# A nanobody against a Bacteroidales HU family DNA-binding protein

Target sequence: MDNRTFIDKIAEKTGRSREEISDLTESLGVIVAEAIKDGDIVAIPSVGTFEPKLRAERITIHPSSGKKMLIPPKLTINFKPSSLLKQKIR

Starting nanobody, numbered sequentially along the chain: QVQLQESGGGLVQAGGSLRLSCAVSGISSYIRLMYWYRQAPGKQRELVAIILGRRYIRYADSAKGRFTISRDNTKNTVYLQMDNLKPEDTAVYYCNADYDGTHYWGQGTQVTVSS

The two are predicted to dock like this:
């Protein structure tokens, strides 16, 4: 299912325009990203939970200098499907 | 230019407390992802605590239950409250800011814990 078909299905189910649904889904992405950057969790009961995850720092050897380098933690997004969603696909 | 300045280090007896501060300047917005590191003589620099935003906080095992990271967004400052200090906590403590994928380091503040 491509994004166009996804937007069309929501528009049909809600009685809203494609443009309204497209704007709402784009806003969802912005809100999730800002929440993750602020260390928050976004829970959507019928879908799942988005949460921040920091990859561990590492020490490596710089290939050109041979000196130890600290690779700092990197912020990533983790997604956990909800139990409601898992039940719906049984 | 983003600059970090640590303060609050010093000499303290074992069992004592210190509060470190990391003031951020050169930017008008607060930096969401901040770290405390420490480096003891002859050892590698190690992570002590992480704060992301207001509520995402993690500690190294050596700091859990004794150290508390916090922030004051109105002052663009991050703190490390260190309680029940031990001689093995003796190190130079550094703050680090991750701003848009670039890491900035402070100059460090010395913490010395006497037995």
């Amino acid at each position: 299912m491509d994004n166009r078909t996804f937007i069309d299905k929501i528009a049909e189910k809600t009685g809203r325009s494609r443009e309204e649904i497209s704007d709402l889904t784009e806003s969802l992405g912005v809100i999730v990203a800002e929440a993750i950057k602020d260390g928050d969790i976004v829970a959507i009961p019928s879908v799942g939970t988005f949460e921040p995850k920091l990859r561990a720092e590492r020490i490596t050897i710089h290939p050109s200098s041979g000196k130890k380098m600290l690779i700092p933690p990197k912020l990533t997004i983790n997604f956990k499907p909800s139990s409601l969603l898992k039940q719906k696909i049984r | 230019q983003v600059q970090l300045q640590e303060s609050g280090g010093g000499l303290v007896q074992a069992g004592g407390s210190l509060r470190l501060s990391c003031a951020v300047s050169g930017i008008s917005s607060y930096i969401r992802l901040m770290y405390w590191y420490r480096q003891a003589p002859g050892k590698q620099r190690e992570l002590v605590a992480i704060i992301l935003g207001r509520r995402y906080i993690r500690y190294a095992d050596s700091a859990k239950g004794r150290f508390t990271i916090s922030r004051d967004n109105t002052k663009n400052t991050v703190y490390l409250q260190m309680d029940n200090l031990k001689p093995e906590d003796t190190a130079v403590y550094y703050c680090n800011a991750d701003y848009d994928g670039t890491h900035y380091w402070g100059q460090g503040t010395q913490v010395t814990v006497s037995s």

All structures and outcomes here are model predictions, and none was tested experimentally.

## Design 1: Y56L

If Y56L was made, the model predicted, the binder would bind the target better. The starting nanobody could not be placed reliably, whereas the new leucine in CDR2 rested against target G39 and P52. A compact hydrophobic side chain plausibly suited that nonpolar patch, although there were no dependable tyrosine contacts to compare. This design became the reference.

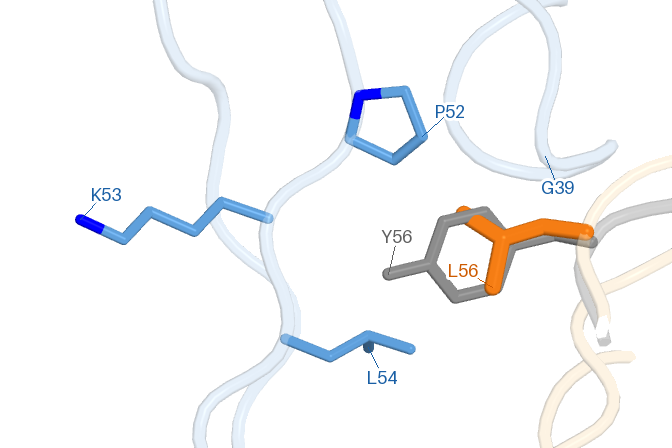
Y56L beside target G39, P52, K53 and L54, with the old side chain gray, the new one orange and target residues blue. The close-ups each come from a single predicted structure, whose polar contacts are dashed; a bond that most other predictions lack is treated as absent in the text.

## Design 2: R32S/R55K

Introduced into the binder, R32S/R55K gave a greatly improved predicted affinity. In CDR1, serine lay against target K37 as arginine had. In CDR2, K55 kept the backbone hydrogen bond to target D38 and the salt bridge to D40, but gave up the salt bridge to D38. Binder I50 also gained contact with target P73. The binder may have seated better, but neither swap could be credited alone. Both were carried forward.

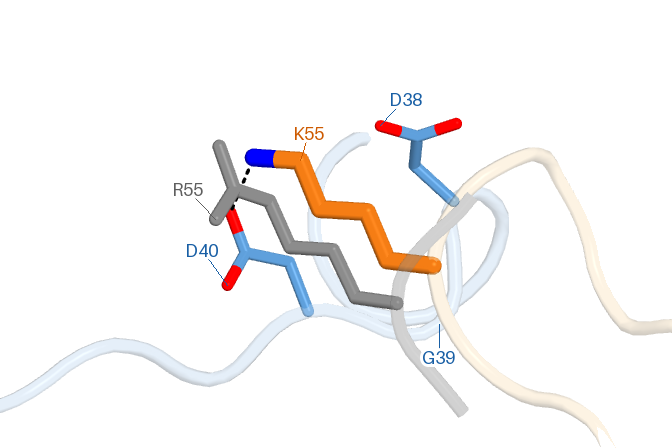
R55K with target D38, G39 and D40.

## Design 3: K55L

Computed affinity following K55L turned out about unchanged. Leucine lost the salt bridge to target D40, but kept the backbone bond to D38 and lay along target residues 38–40. The charge therefore seemed dispensable here. The reference retained K55.

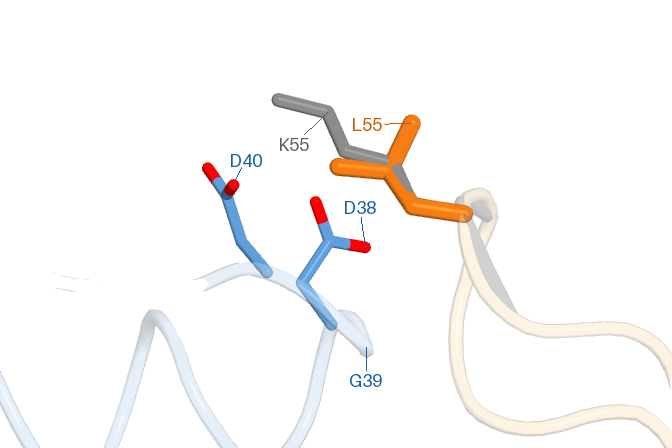
K55L with target D38, G39 and D40.

## Design 4: L52P

Per the model, binding after L52P moved sharply downward from the reference. Binder L52 had nestled among target K37, G39, P52 and L75, and with proline no reliable complex emerged. Proline has less reach and restricts the backbone, so it probably removed packing and may have distorted CDR2. L52 stayed.

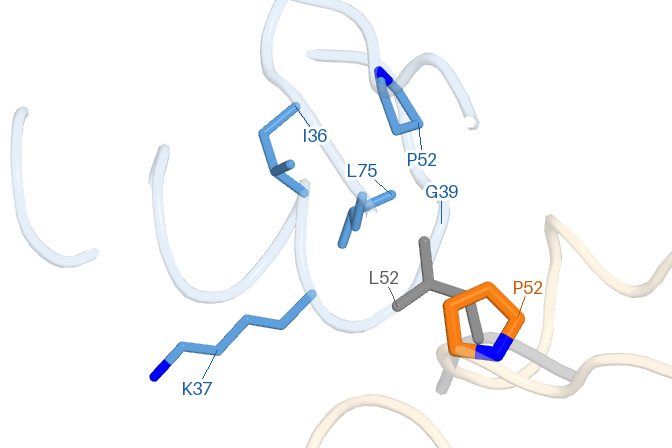
L52P with target I36, K37, G39, P52 and L75.

## Design 5: L56T

The binder with L56T was predicted to underperform the reference by a wide margin. Threonine hydrogen-bonded to the backbone of target G39 but no longer reached P52. Binder Y35 and I50 also lost their packing against target P72 and P73, respectively. The new polar bond apparently could not replace leucine's hydrophobic fit, and L56 was kept.

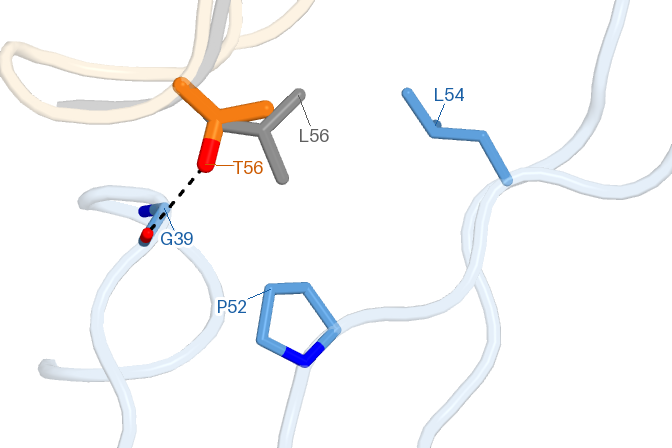
L56T with target G39, P52 and L54.

## Design 6: G53N/H103R

If G53N/H103R was made, the binder was expected to bind far worse. Binder G53 had formed a backbone hydrogen bond with target K37, and H103 in CDR3 had leaned on target P72. The variant could not be positioned with confidence, so this design alone could not assign the damage to either swap. Both were dropped.

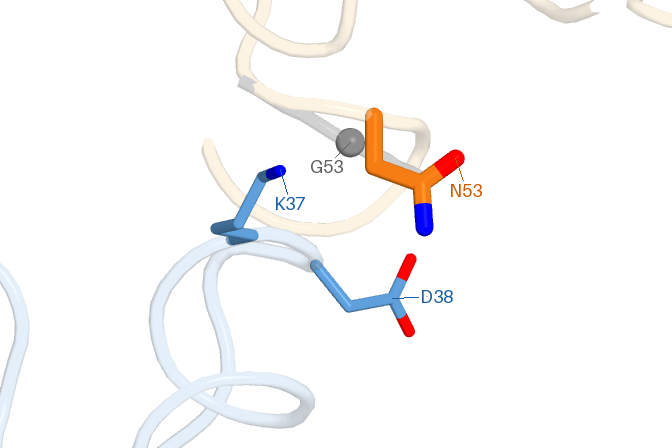
G53N, laid onto the earlier design's pose, with target K37 and D38.

## Design 7: L33F

Introducing L33F severely compromised the predicted affinity. Leucine in CDR1 had touched target L54, and phenylalanine reached L75 as well, while binder S32 gained a hydrogen bond to the target K37 backbone. However, binder R45, I50 and L52 lost contact with target L70, P73 and P52, respectively. The larger ring seemed to gain local contact at the expense of the wider fit. L33 stayed.

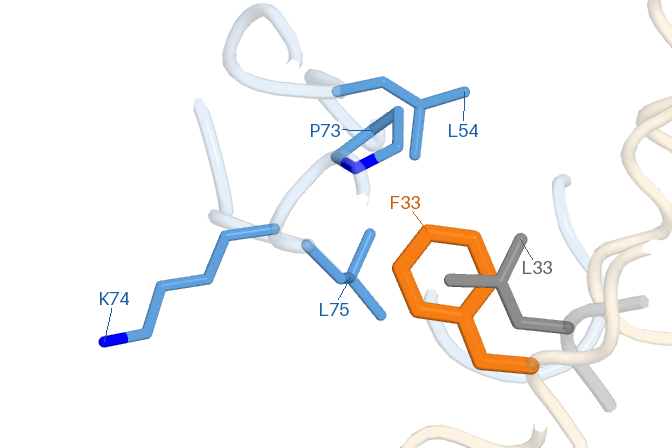
L33F with target L54, P73, K74 and L75.

## Design 8: I50Y

Modelled affinity following I50Y turned out lower. Isoleucine in CDR2 had spanned target L54 and P73, whereas tyrosine met only L54. Binder Y35 and Y37 came away from target P72, and binder R54 lost its backbone-to-backbone bond with target D38. Tyrosine was probably too bulky for this spot, and the reference kept I50.

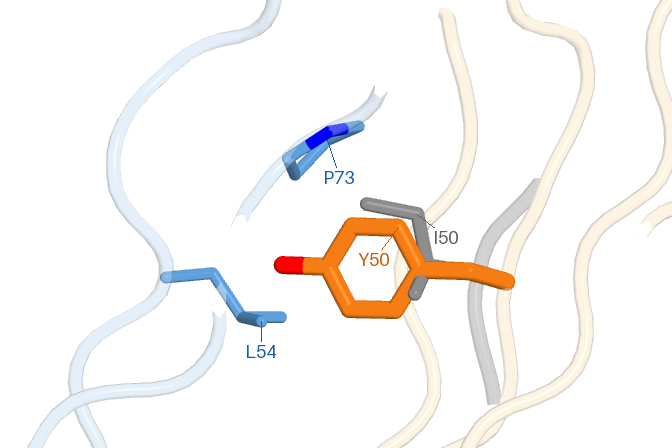
I50Y with target L54 and P73.

## Design 9: H103N

Per the model, binding after H103N moved strongly upward. Asparagine preserved histidine's contact with target P72 and added a hydrogen bond to target K74. That lysine also gained a salt bridge with binder D98 and a hydrogen bond from the backbone of binder G101. The smaller amide appeared to let CDR3 gather polar partners around the positive charge. This design became the reference.

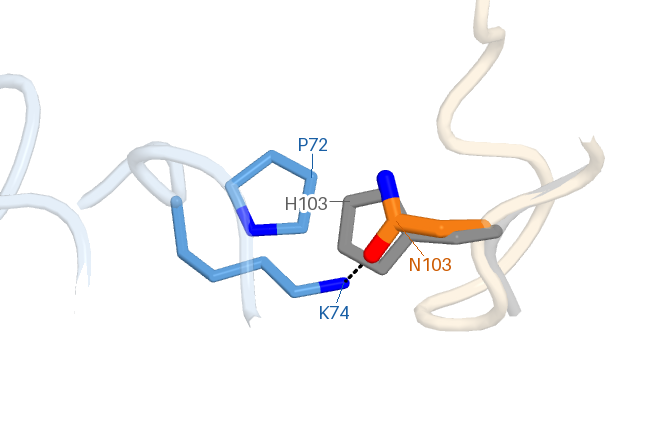
H103N with target P72 and K74.

## Design 10: L52Q/G101W

The binder with L52Q/G101W underperformed the reference in the prediction. Glutamine hydrogen-bonded to the backbone of target I36 and K37, but of leucine's packing partners it retained only L75. Tryptophan merely grazed target K74 and L75, and the backbone bond from binder position 101 to K74 disappeared. Either loss might have outweighed the new contacts made by binder S32, K55 and L56. Neither swap was kept.

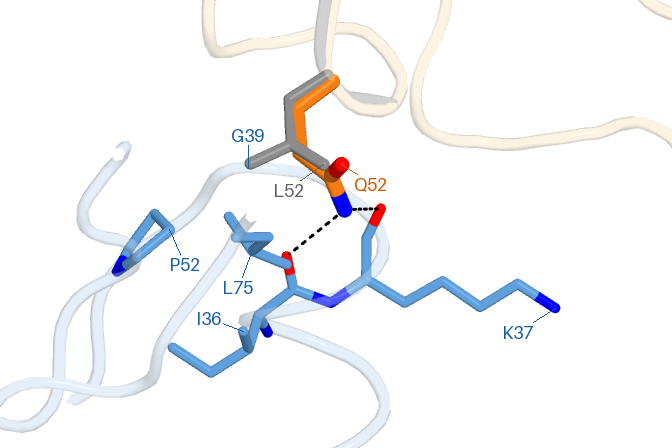
L52Q with target I36, K37, G39, P52 and L75.

## Design 11: G53N

If G53N was made alone, the binder was predicted to bind far worse. In the current reference, glycine only brushed target K37 and D38. Asparagine pressed against D38, and neighboring binder R54 lost its backbone-to-backbone bond with that residue. Binder L52 also left target P52, while contacts shifted at binder S32 and L56. Glycine's small size or backbone freedom probably let CDR2 sit close, and this swap could have sufficed to explain design 6. G53 stayed.

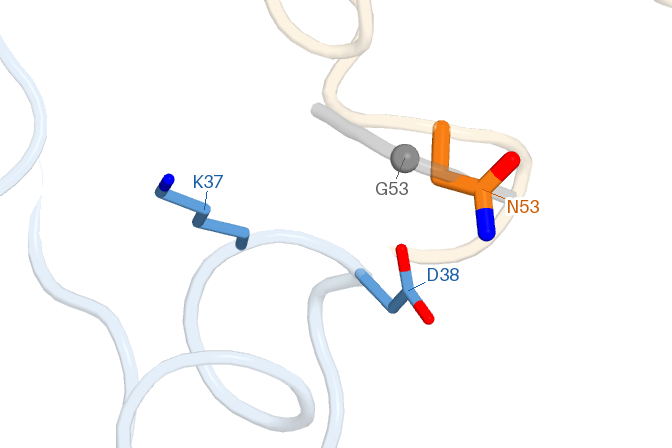
G53N with target K37 and D38.

## Design 12: L33F/D98T

Introduced together, L33F/D98T gave a badly compromised computed affinity. Phenylalanine added target P73 and K74 to leucine's contacts with L54 and L75. Threonine, lacking aspartate's charge, lost the salt bridge to target K74 and found no lasting partner, and the hydrogen bonds from binder G101 and N103 to K74 vanished too. Losing that network was probably costly, but L33F had already been harmful alone, so the share due to D98T remained unclear. Both were discarded.

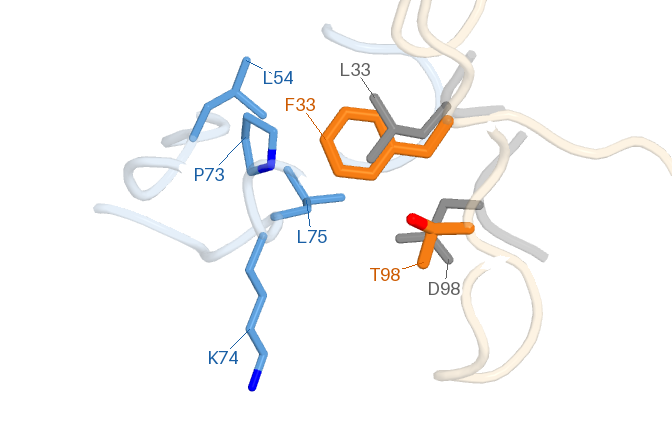
L33F/D98T with target L54, P73, K74 and L75.

## Design 13: R54K/L56S

Predicted affinity following R54K/L56S came out lower. Lysine preserved the backbone hydrogen bonds to target D38 but not arginine's salt bridge. Serine still touched target G39 but fell short of P52. This echoed L56T and suggested a need for hydrophobic reach at binder position 56, though the two swaps were not separated. The reference stood.

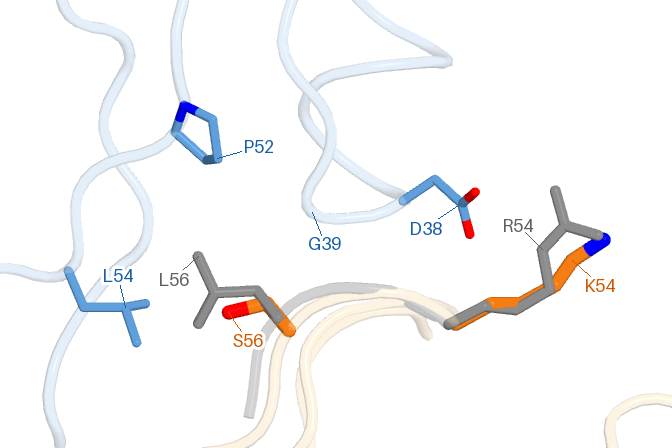
R54K/L56S with target D38, G39, P52 and L54.

## Design 14: T102G

Per the model, binding after T102G moved downward. Threonine had only skimmed target K74, and glycine made no persistent contact, so the contacts did not explain the drop. Added flexibility in CDR3 was one possible cause. T102 was retained.

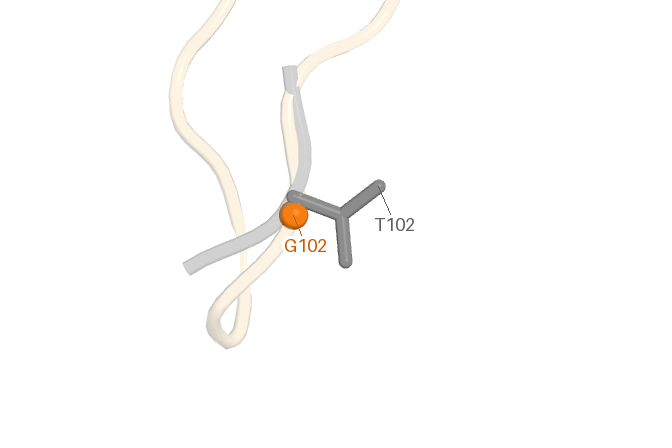
T102G, with no target residue close enough to be drawn.

## Design 15: R54Y

The binder with R54Y roughly matched the reference in predicted binding. Tyrosine gave up arginine's salt bridge and packing with target D38 but preserved the backbone hydrogen bonds. Binder S32, L33 and K55 gained contacts with target K37, K74 and D38, respectively, which may have compensated. As at position 55, the backbone seemed to matter more than the charge. The reference kept R54.

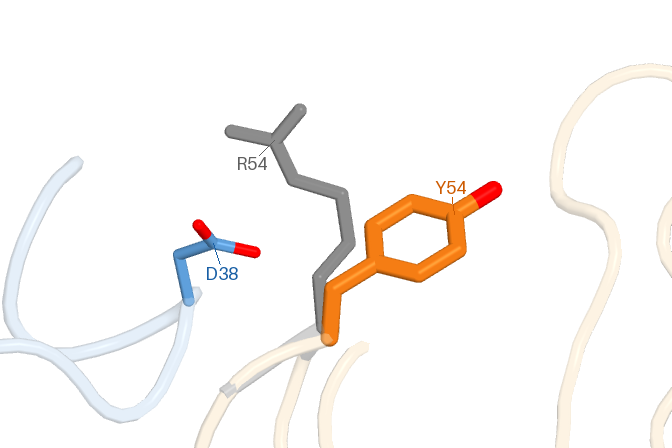
R54Y with target D38.

## Design 16: L52H/G53Y

If L52H/G53Y was made, binding was expected to be far worse. Histidine touched target K37 and hydrogen-bonded to its backbone, but abandoned G39, P52 and L75. Tyrosine found no stable contact where glycine had lain near target K37 and D38. Binder I50 lost target L54, and binder R54 lost its backbone-to-backbone bond with D38, despite gains at binder L33 and L56. Both swaps plausibly disturbed the seating of CDR2, and neither was adopted.

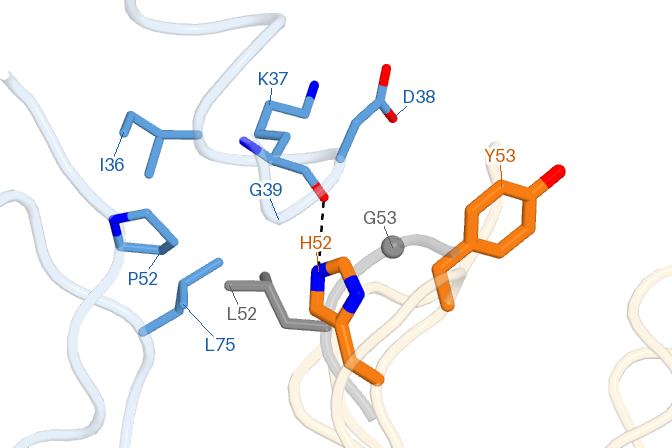
L52H/G53Y with target I36, K37, D38, G39, P52 and L75.

## Design 17: S32Y

Introduced into the binder, S32Y left the predicted affinity essentially conserved. Tyrosine lay against target K37 just as serine had, suggesting that this position had room for very different side chains. S32 stayed.

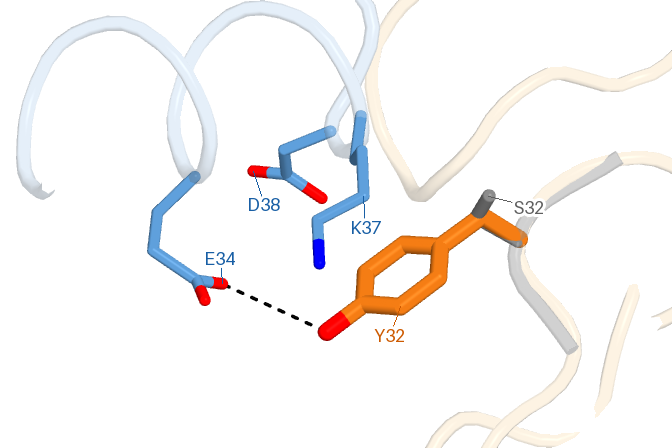
S32Y with target E34, K37 and D38.

## Final design and what the target favors

The best design carried R32S/R55K/Y56L/H103N. It had a confidently modelled interface and was predicted to bind far better than the start.

Final sequence: QVQLQESGGGLVQAGGSLRLSCAVSGISSYISLMYWYRQAPGKQRELVAIILGRKLIRYADSAKGRFTISRDNTKNTVYLQMDNLKPEDTAVYYCNADYDGTNYWGQGTQVTVSS

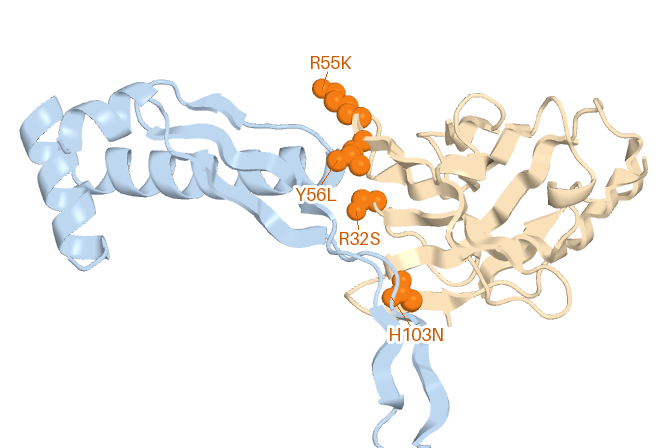
The whole final complex, with the target pale blue, the binder pale orange and side chains that differ from the start as orange spheres.

The predictions favored medium-sized aliphatic side chains at binder L33, I50, L52 and L56, covering the target surface formed by G39, P52, L54, P73 and L75. Binder Y35, Y37, R45 and W105 extended the interface over target L70, P72 and P73, with Y37 hydrogen-bonding to target E57, but these were never varied.

They also favored two polar anchors. In CDR2, glycine at 53 appeared to let the backbone of binder residues 54 and 55 bond with target D38. In CDR3, a small amide at 103, an acid at 98 and the G101 backbone surrounded target K74, with threonine preferred over glycine at 102. Binder positions 32, 54 and 55 were more permissive, each accepting an unlike side chain with little predicted change.

The changes to avoid, by these predictions, were aromatic bulk at binder positions 33, 50 and 56, short polar residues at 56, proline at 52 and larger residues in place of G53. Polar residues at 52 and loss of the acid at 98 also looked unfavorable, though they were tried only alongside other swaps. A new local contact did not pay when it unsettled the rest of the interface.